Biochemist: Which surface of the target does the binder cover?

Structural biologist: A patch of strands and helices on the addiction module toxin RelE from Candidatus Sungbacteria, where aromatic side chains lie among charged ones. The binder is a nanobody. Every structure and every effect on binding here is a computational prediction, not a measurement.

Biochemist: The target sequence is MPARKIEWIEYSSKYTRSFRKLPRGIQEKAREREYIFMADAFDPRLKTHKLHGIFQGYWGYSVDNKYRVIFRFLNGSDALFFDIGLHPIYGGSE

The starting nanobody, numbered sequentially along its chain, is EVQLQASGGGFVQPGGSLRLSCAASGATDDVDRMGWFRQAPGKEREFVSAIYARGPSIHYYADSVKGRFTISRDNSKNTVYLQMNSLRAEDTATYYCAWDLYYGGKGPITYWGQGTQVTVSS

How do they meet?

Structural biologist: Binder residues from the framework and all three CDR loops surround target Trp8, while CDR3 also reaches target Tyr11, Phe19 and Glu34. Each round mutates the template, the best nanobody so far.

Biochemist: The first round is A98I/K106Y/P108Y, all in CDR3. Ala98 packs on target Trp8, Lys106 grazes Thr16 and Arg20, and Pro108 lies against Tyr11, Tyr15 and Phe19, its backbone hydrogen-bonding to Thr16. What is the expected affinity change?

Structural biologist: A large decrease, with no reliable pose. Larger side chains may crowd the fit at 98 or 108, but the three effects can't be separated.

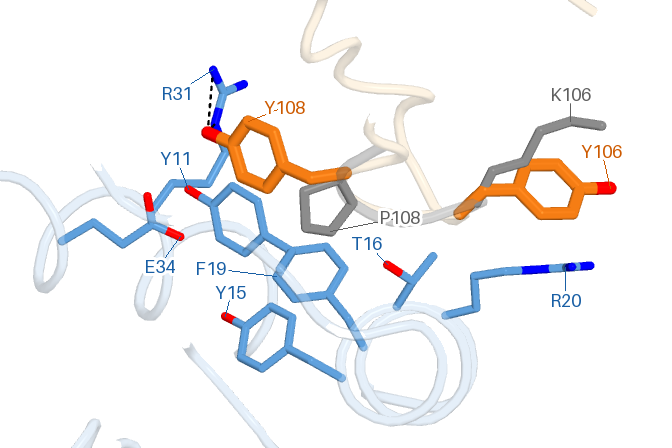
P108Y and K106Y near target Tyr11, Phe19 and Arg20, with old side chains gray, new ones orange and target residues blue. Only one of the repeated predictions is pictured each time, with dashes for its possible hydrogen bonds; the text goes by what most predictions agree on, which may be fewer bonds.

Biochemist: D100W/P108Y changes that proline along with CDR3's Asp100, which rests on target Trp8 and Tyr11. Is this a stronger binder than the template?

Structural biologist: No, it is predicted to be far weaker, and its placement is uncertain. Two bulky rings may be too much beside the target's own aromatics.

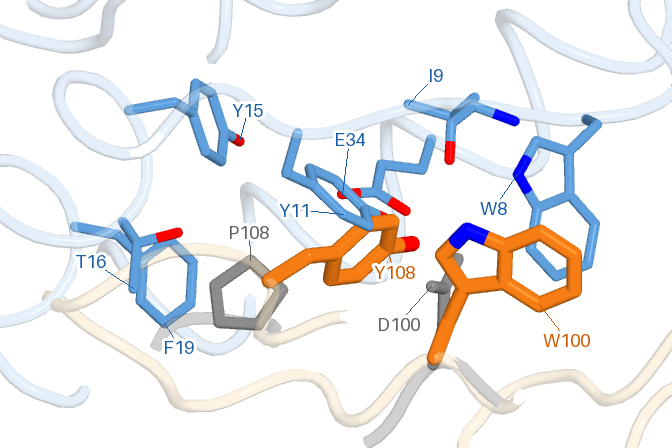
P108Y and D100W laid onto the earlier pose, near target Trp8, Tyr11 and Phe19.

Biochemist: Next is D30N/Y102V/P108Y. Asp30 in CDR1 has no steady contact, while Tyr102 in CDR3 packs on target Phe19, Arg31 and Glu34 and hydrogen-bonds to Glu34. Is binding lost?

Structural biologist: Yes, predicted binding declines steeply, again without a dependable pose. Valine lacks tyrosine's ring and hydroxyl. P108Y is common to all three rounds, which makes it suspect, though it never appears alone.

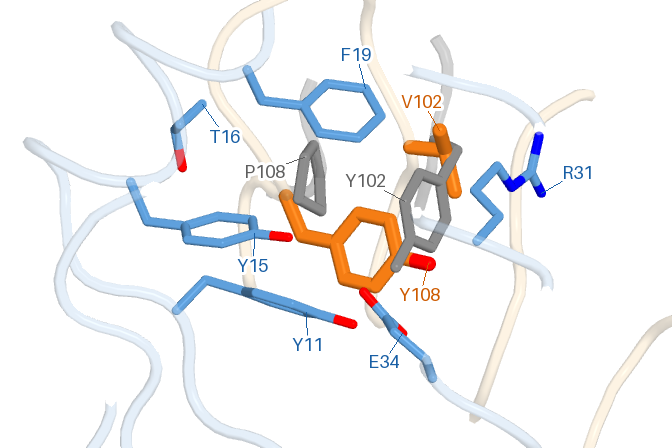
P108Y and Y102V laid onto the earlier pose, near target Tyr15, Phe19 and Glu34.

Biochemist: In D32E/D100S/G104Y, Asp100 changes along with CDR1's Asp32, which skims target Arg31, and CDR3's Gly104, which has no stable partner. What happens to predicted affinity?

Structural biologist: It increases, and this becomes the template. Glu32 forms a salt bridge with target Arg31, and packs against and hydrogen-bonds to Tyr35. Ser100 keeps the Trp8 contact, and Tyr104 meets target Arg24. Glutamate's extra reach and the added ring plausibly help, but no single mutation can take the credit.

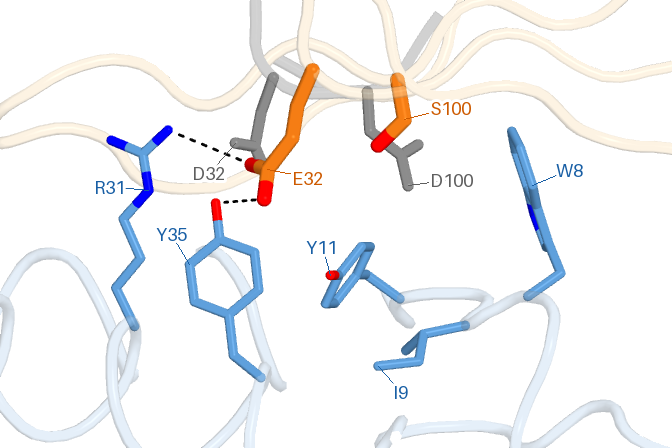
D32E and D100S with target Trp8, Arg31 and Tyr35.

Biochemist: I109L alters a CDR3 isoleucine that just brushes target Arg20. Does it bind more strongly?

Structural biologist: No, more weakly in the prediction. Leu109 only grazes target Thr16, while binder Ser100 loses its packing on Trp8 and binder Phe47 leaves target Asp78. The cost may be indirect, through a shift in the loop.

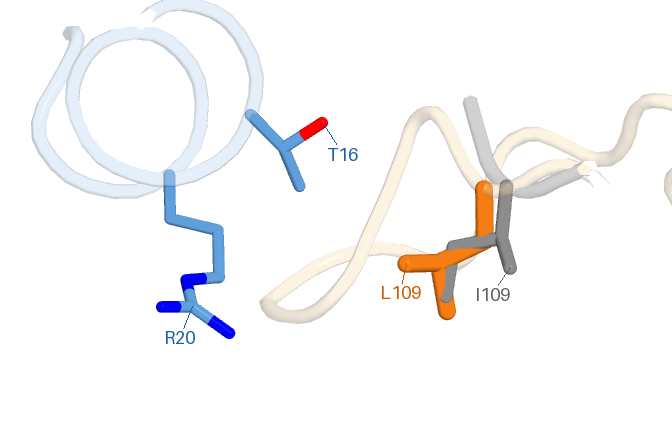
I109L beside target Thr16 and Arg20.

Biochemist: G105D replaces a CDR3 glycine whose backbone hydrogen-bonds to target Gln27. Does binding suffer?

Structural biologist: No, it gains in the model, and the mutation is kept. Asp105 gives up that bond and scarcely reaches target Arg20, but neighbouring Tyr104 now packs on target Phe19. Aspartate may steady the loop, and its charge may suit this arginine-rich patch.

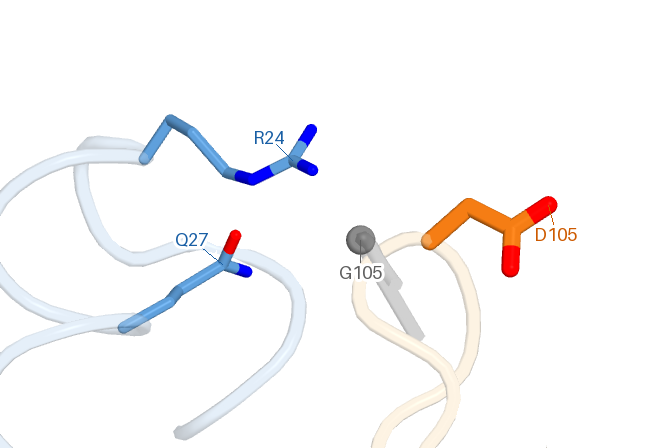
G105D near target Arg24 and Gln27.

Biochemist: Now E32D/R33V/Y104D. Glu32 holds target Arg31 and Tyr35. Arg33, also in CDR1, packs on Trp8, hydrogen-bonds to Tyr11 and pairs with Glu34. Tyr104 lies across Phe19, Arg24, Gln27 and Glu28, hydrogen-bonding to Arg31 and, through its backbone, Gln27. What change is expected?

Structural biologist: A large decrease, and no convincing pose emerges. Three well-connected side chains shrink at once, probably removing too much of the interface.

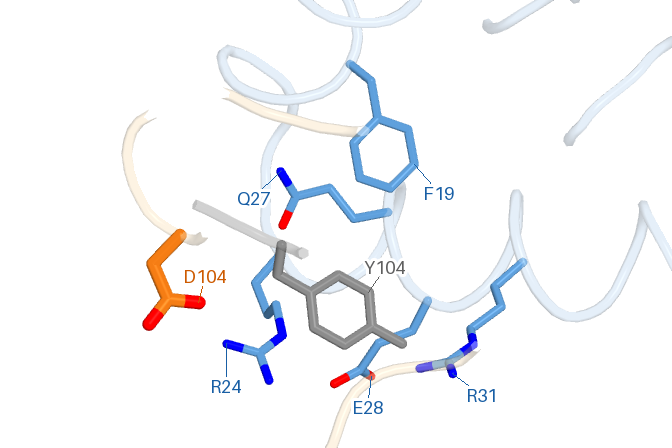
Y104D laid onto the earlier pose, with target Phe19, Arg24, Gln27 and Arg31.

Biochemist: Y104G/D105G/K106E changes that same tyrosine, plus Asp105 and Lys106, both at the fringe of target Arg20. Is it stronger than the template?

Structural biologist: No, it is computed to be weaker. Glu106 makes a salt bridge with Arg20 and Gly105 regains its bond to Gln27, but Gly104 holds nothing steadily. Those gains probably can't replace the ring's broad contact.

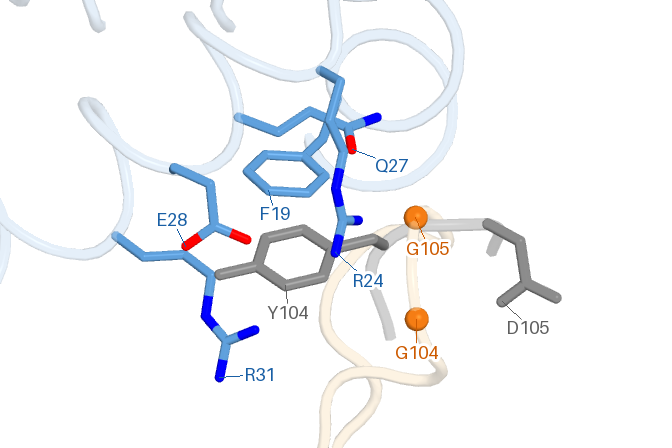
Y104G and D105G with target Phe19, Arg24 and Gln27.

Biochemist: I109R/T110I comes late in CDR3, where Ile109 now brushes target Thr16 and Thr110 lightly touches Trp8 and Tyr11. Is binding lost?

Structural biologist: No, predicted binding improves, giving a new template. Ile110 packs on both rings, Arg109 has no steady partner, and binder Tyr102 adds a hydrogen bond to the backbone of target Arg31. A hydrophobic side chain against two aromatics is the likely benefit, although the pair isn't separated.

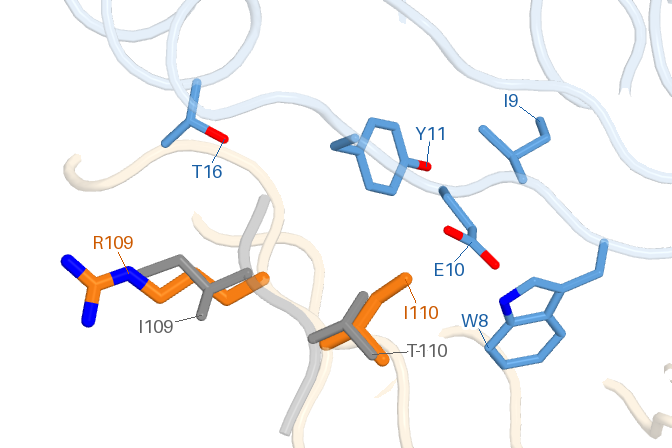
T110I and I109R with target Trp8, Tyr11 and Thr16.

Biochemist: What is expected of K106E alone? The lysine still only skims target Thr16 and Arg20.

Structural biologist: A large drop in predicted affinity. Glu106 makes the same marginal contacts, with no salt bridge this time, and binder Tyr102 loses its bond to the Arg31 backbone. The contacts don't explain a fall that size.

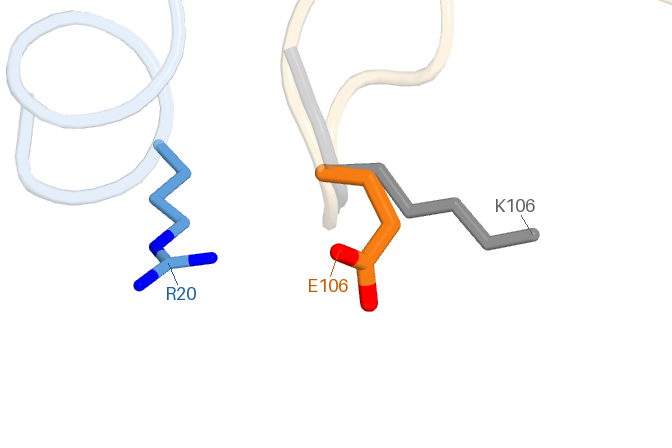
K106E near target Arg20.

Biochemist: Y52R swaps a CDR2 tyrosine that rests on target Tyr35. Is the variant stronger?

Structural biologist: No, about equivalent in the prediction, so the template stays. Arg52 also packs on Tyr35, suggesting that a ring isn't required here.

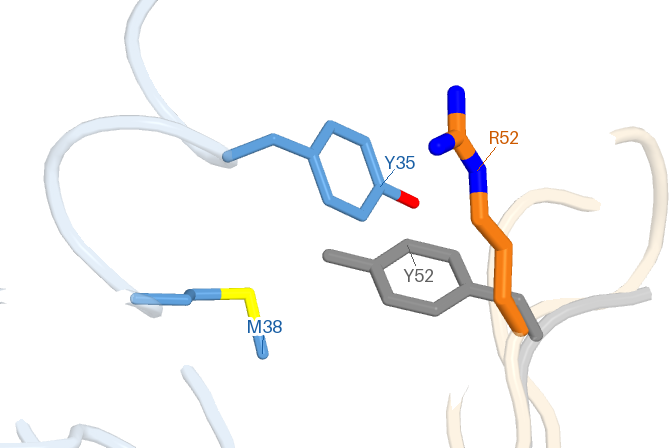
Y52R with target Tyr35 and Met38.

Biochemist: S100A takes the hydroxyl from the serine against target Trp8. Is binding lost?

Structural biologist: Yes, modelled binding declines. Ala100 hardly reaches Trp8, and binder Arg33 loses its packing on target Met38. Alanine may be a little too small for the space.

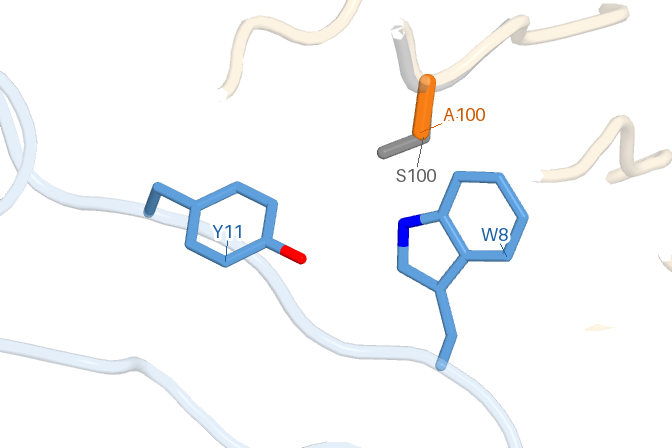
S100A beside target Trp8 and Tyr11.

Biochemist: And S100Y, at that same Trp8 contact? How is affinity expected to change?

Structural biologist: It is predicted to fall sharply. Tyr100 packs on target Trp8 and Tyr11 and hydrogen-bonds to Tyr11 and Glu34. But binder Arg33 loses its bond to Tyr11, and framework Phe47 and Tyr60 leave target Trp8 and Met38, respectively. The ring seems to win its contacts by displacing others.

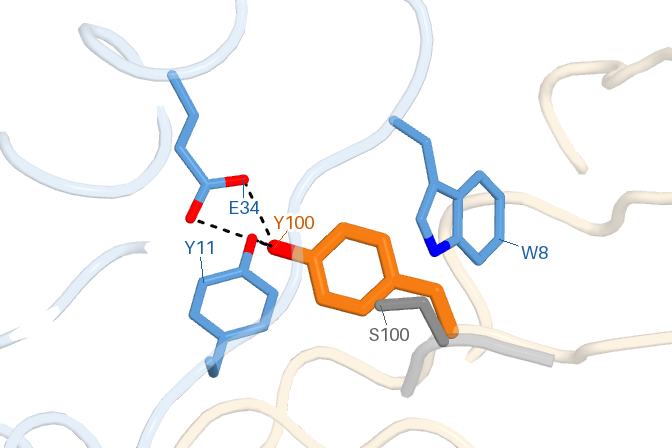
S100Y with target Trp8, Tyr11 and Glu34.

Biochemist: Y102F/K106L changes the peripheral lysine and the tyrosine that hydrogen-bonds to target Glu34 and the Arg31 backbone. Is it a stronger binder?

Structural biologist: No, predicted binding is weaker. Phe102 keeps the packing but loses both bonds, Leu106 stays marginal, and binder Tyr104 slips off target Phe19. The missing hydroxyl is a likely cause, though losing the lysine may matter too.

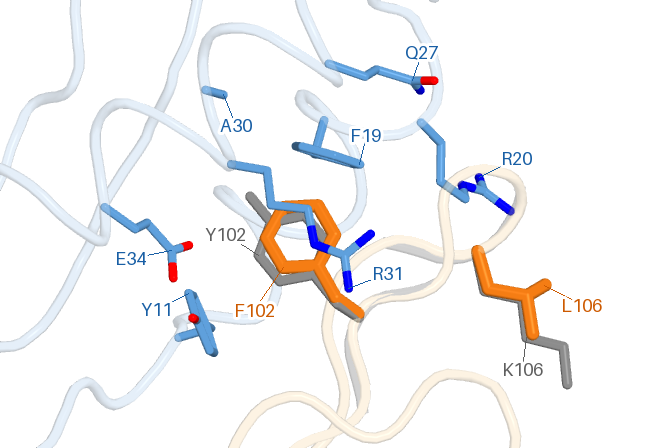
Y102F and K106L with target Phe19, Arg20, Arg31 and Glu34.

Biochemist: In E32Y/R54Q/I110W, Glu32 engages target Arg31 and Tyr35, CDR2's Arg54 sits near the like charge of Arg31, and Ile110 packs on Trp8 and Tyr11. Does binding suffer?

Structural biologist: Yes, heavily in the prediction, with no trustworthy pose. Any relief of repulsion is presumably outweighed by the lost salt bridge or by tryptophan's bulk.

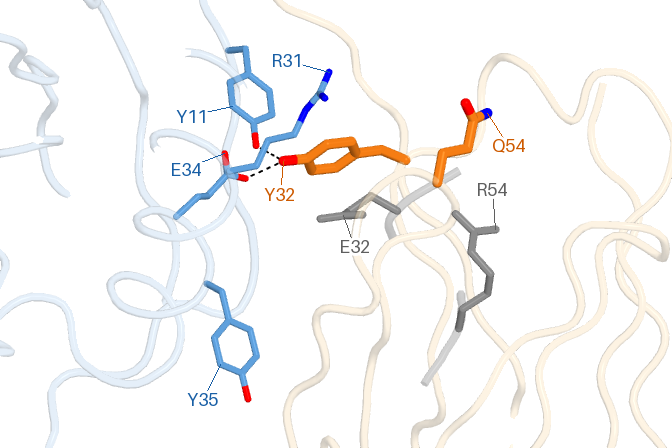
E32Y and R54Q with target Arg31, Glu34 and Tyr35.

Biochemist: Y52D puts an acid in place of the ring on target Tyr35. What is the expected change?

Structural biologist: None to speak of, and the template stays. Asp52 only grazes Tyr35, and binder Arg33 loses its bonds to target Tyr11 and Glu34, while binder Glu32 and Tyr104 gain packing on Arg31. Since either charge is tolerated, position 52 probably contributes little.

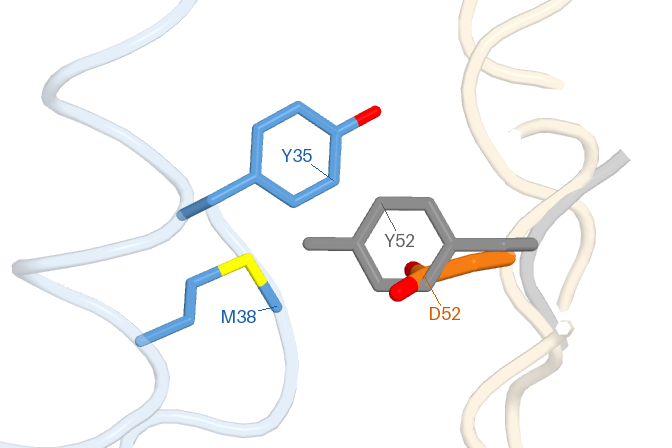
Y52D with target Tyr35 and Met38.

Biochemist: G35I/D105Q changes CDR1's Gly35, at the edge of target Trp8, and Asp105, just within reach of Arg20. Is it stronger than the template?

Structural biologist: No, it is predicted to be far weaker, and can't be placed reliably. Isoleucine may intrude where Trp8 sits, but the change at 105 could contribute.

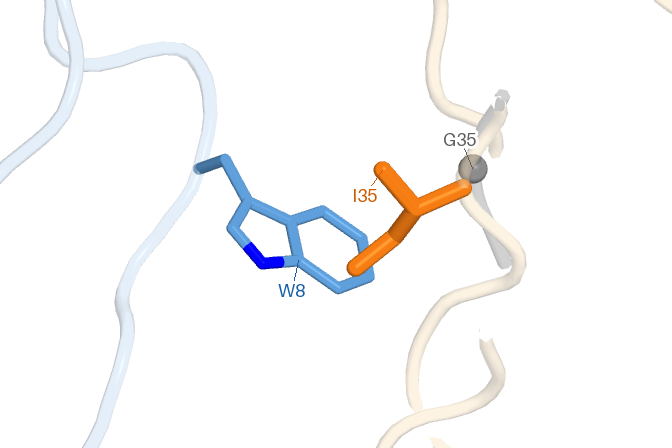
G35I laid onto the earlier pose, beside target Trp8.

Biochemist: Which design comes out best overall?

Structural biologist: The one carrying D32E/D100S/G104Y/G105D/I109R/T110I, with a confidently modelled interface and far better predicted binding than the start. Its sequence is EVQLQASGGGFVQPGGSLRLSCAASGATDDVERMGWFRQAPGKEREFVSAIYARGPSIHYYADSVKGRFTISRDNSKNTVYLQMNSLRAEDTATYYCAWSLYYYDKGPRIYWGQGTQVTVSS

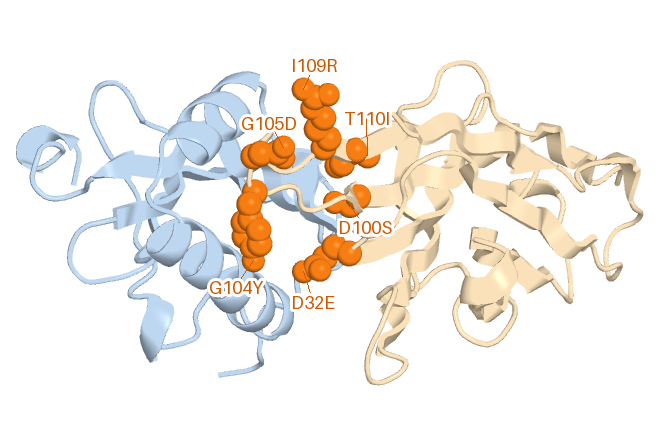
The final complex, with the target pale blue, the binder pale orange and side chains that differ from the start as orange spheres.

Biochemist: So what does this target want from a binder?

Structural biologist: The predictions favor a snug pocket for target Trp8, lined by binder Arg33, Phe37, Phe47, Ala50, Ala98, Ser100 and Ile110. Serine does better at 100 than alanine or tyrosine, and a moderate hydrophobic side chain suits 110. Along the target's helices, they favor binder tyrosines at 102 and 104, which both pack and hydrogen-bond, proline at 108, and glutamate at 32 to reach target Arg31 and Tyr35. Asp105 and Lys106 are worth keeping despite their sparse contacts, while 52 is tolerant.

The predictions argue against an acid at 106, against stripping the two tyrosines, and against extra bulk near target Trp8 and Tyr11, though binder positions 35, 98, 108 and 110 are only changed in combination. A new contact appears worthwhile only if it leaves the existing fit largely intact.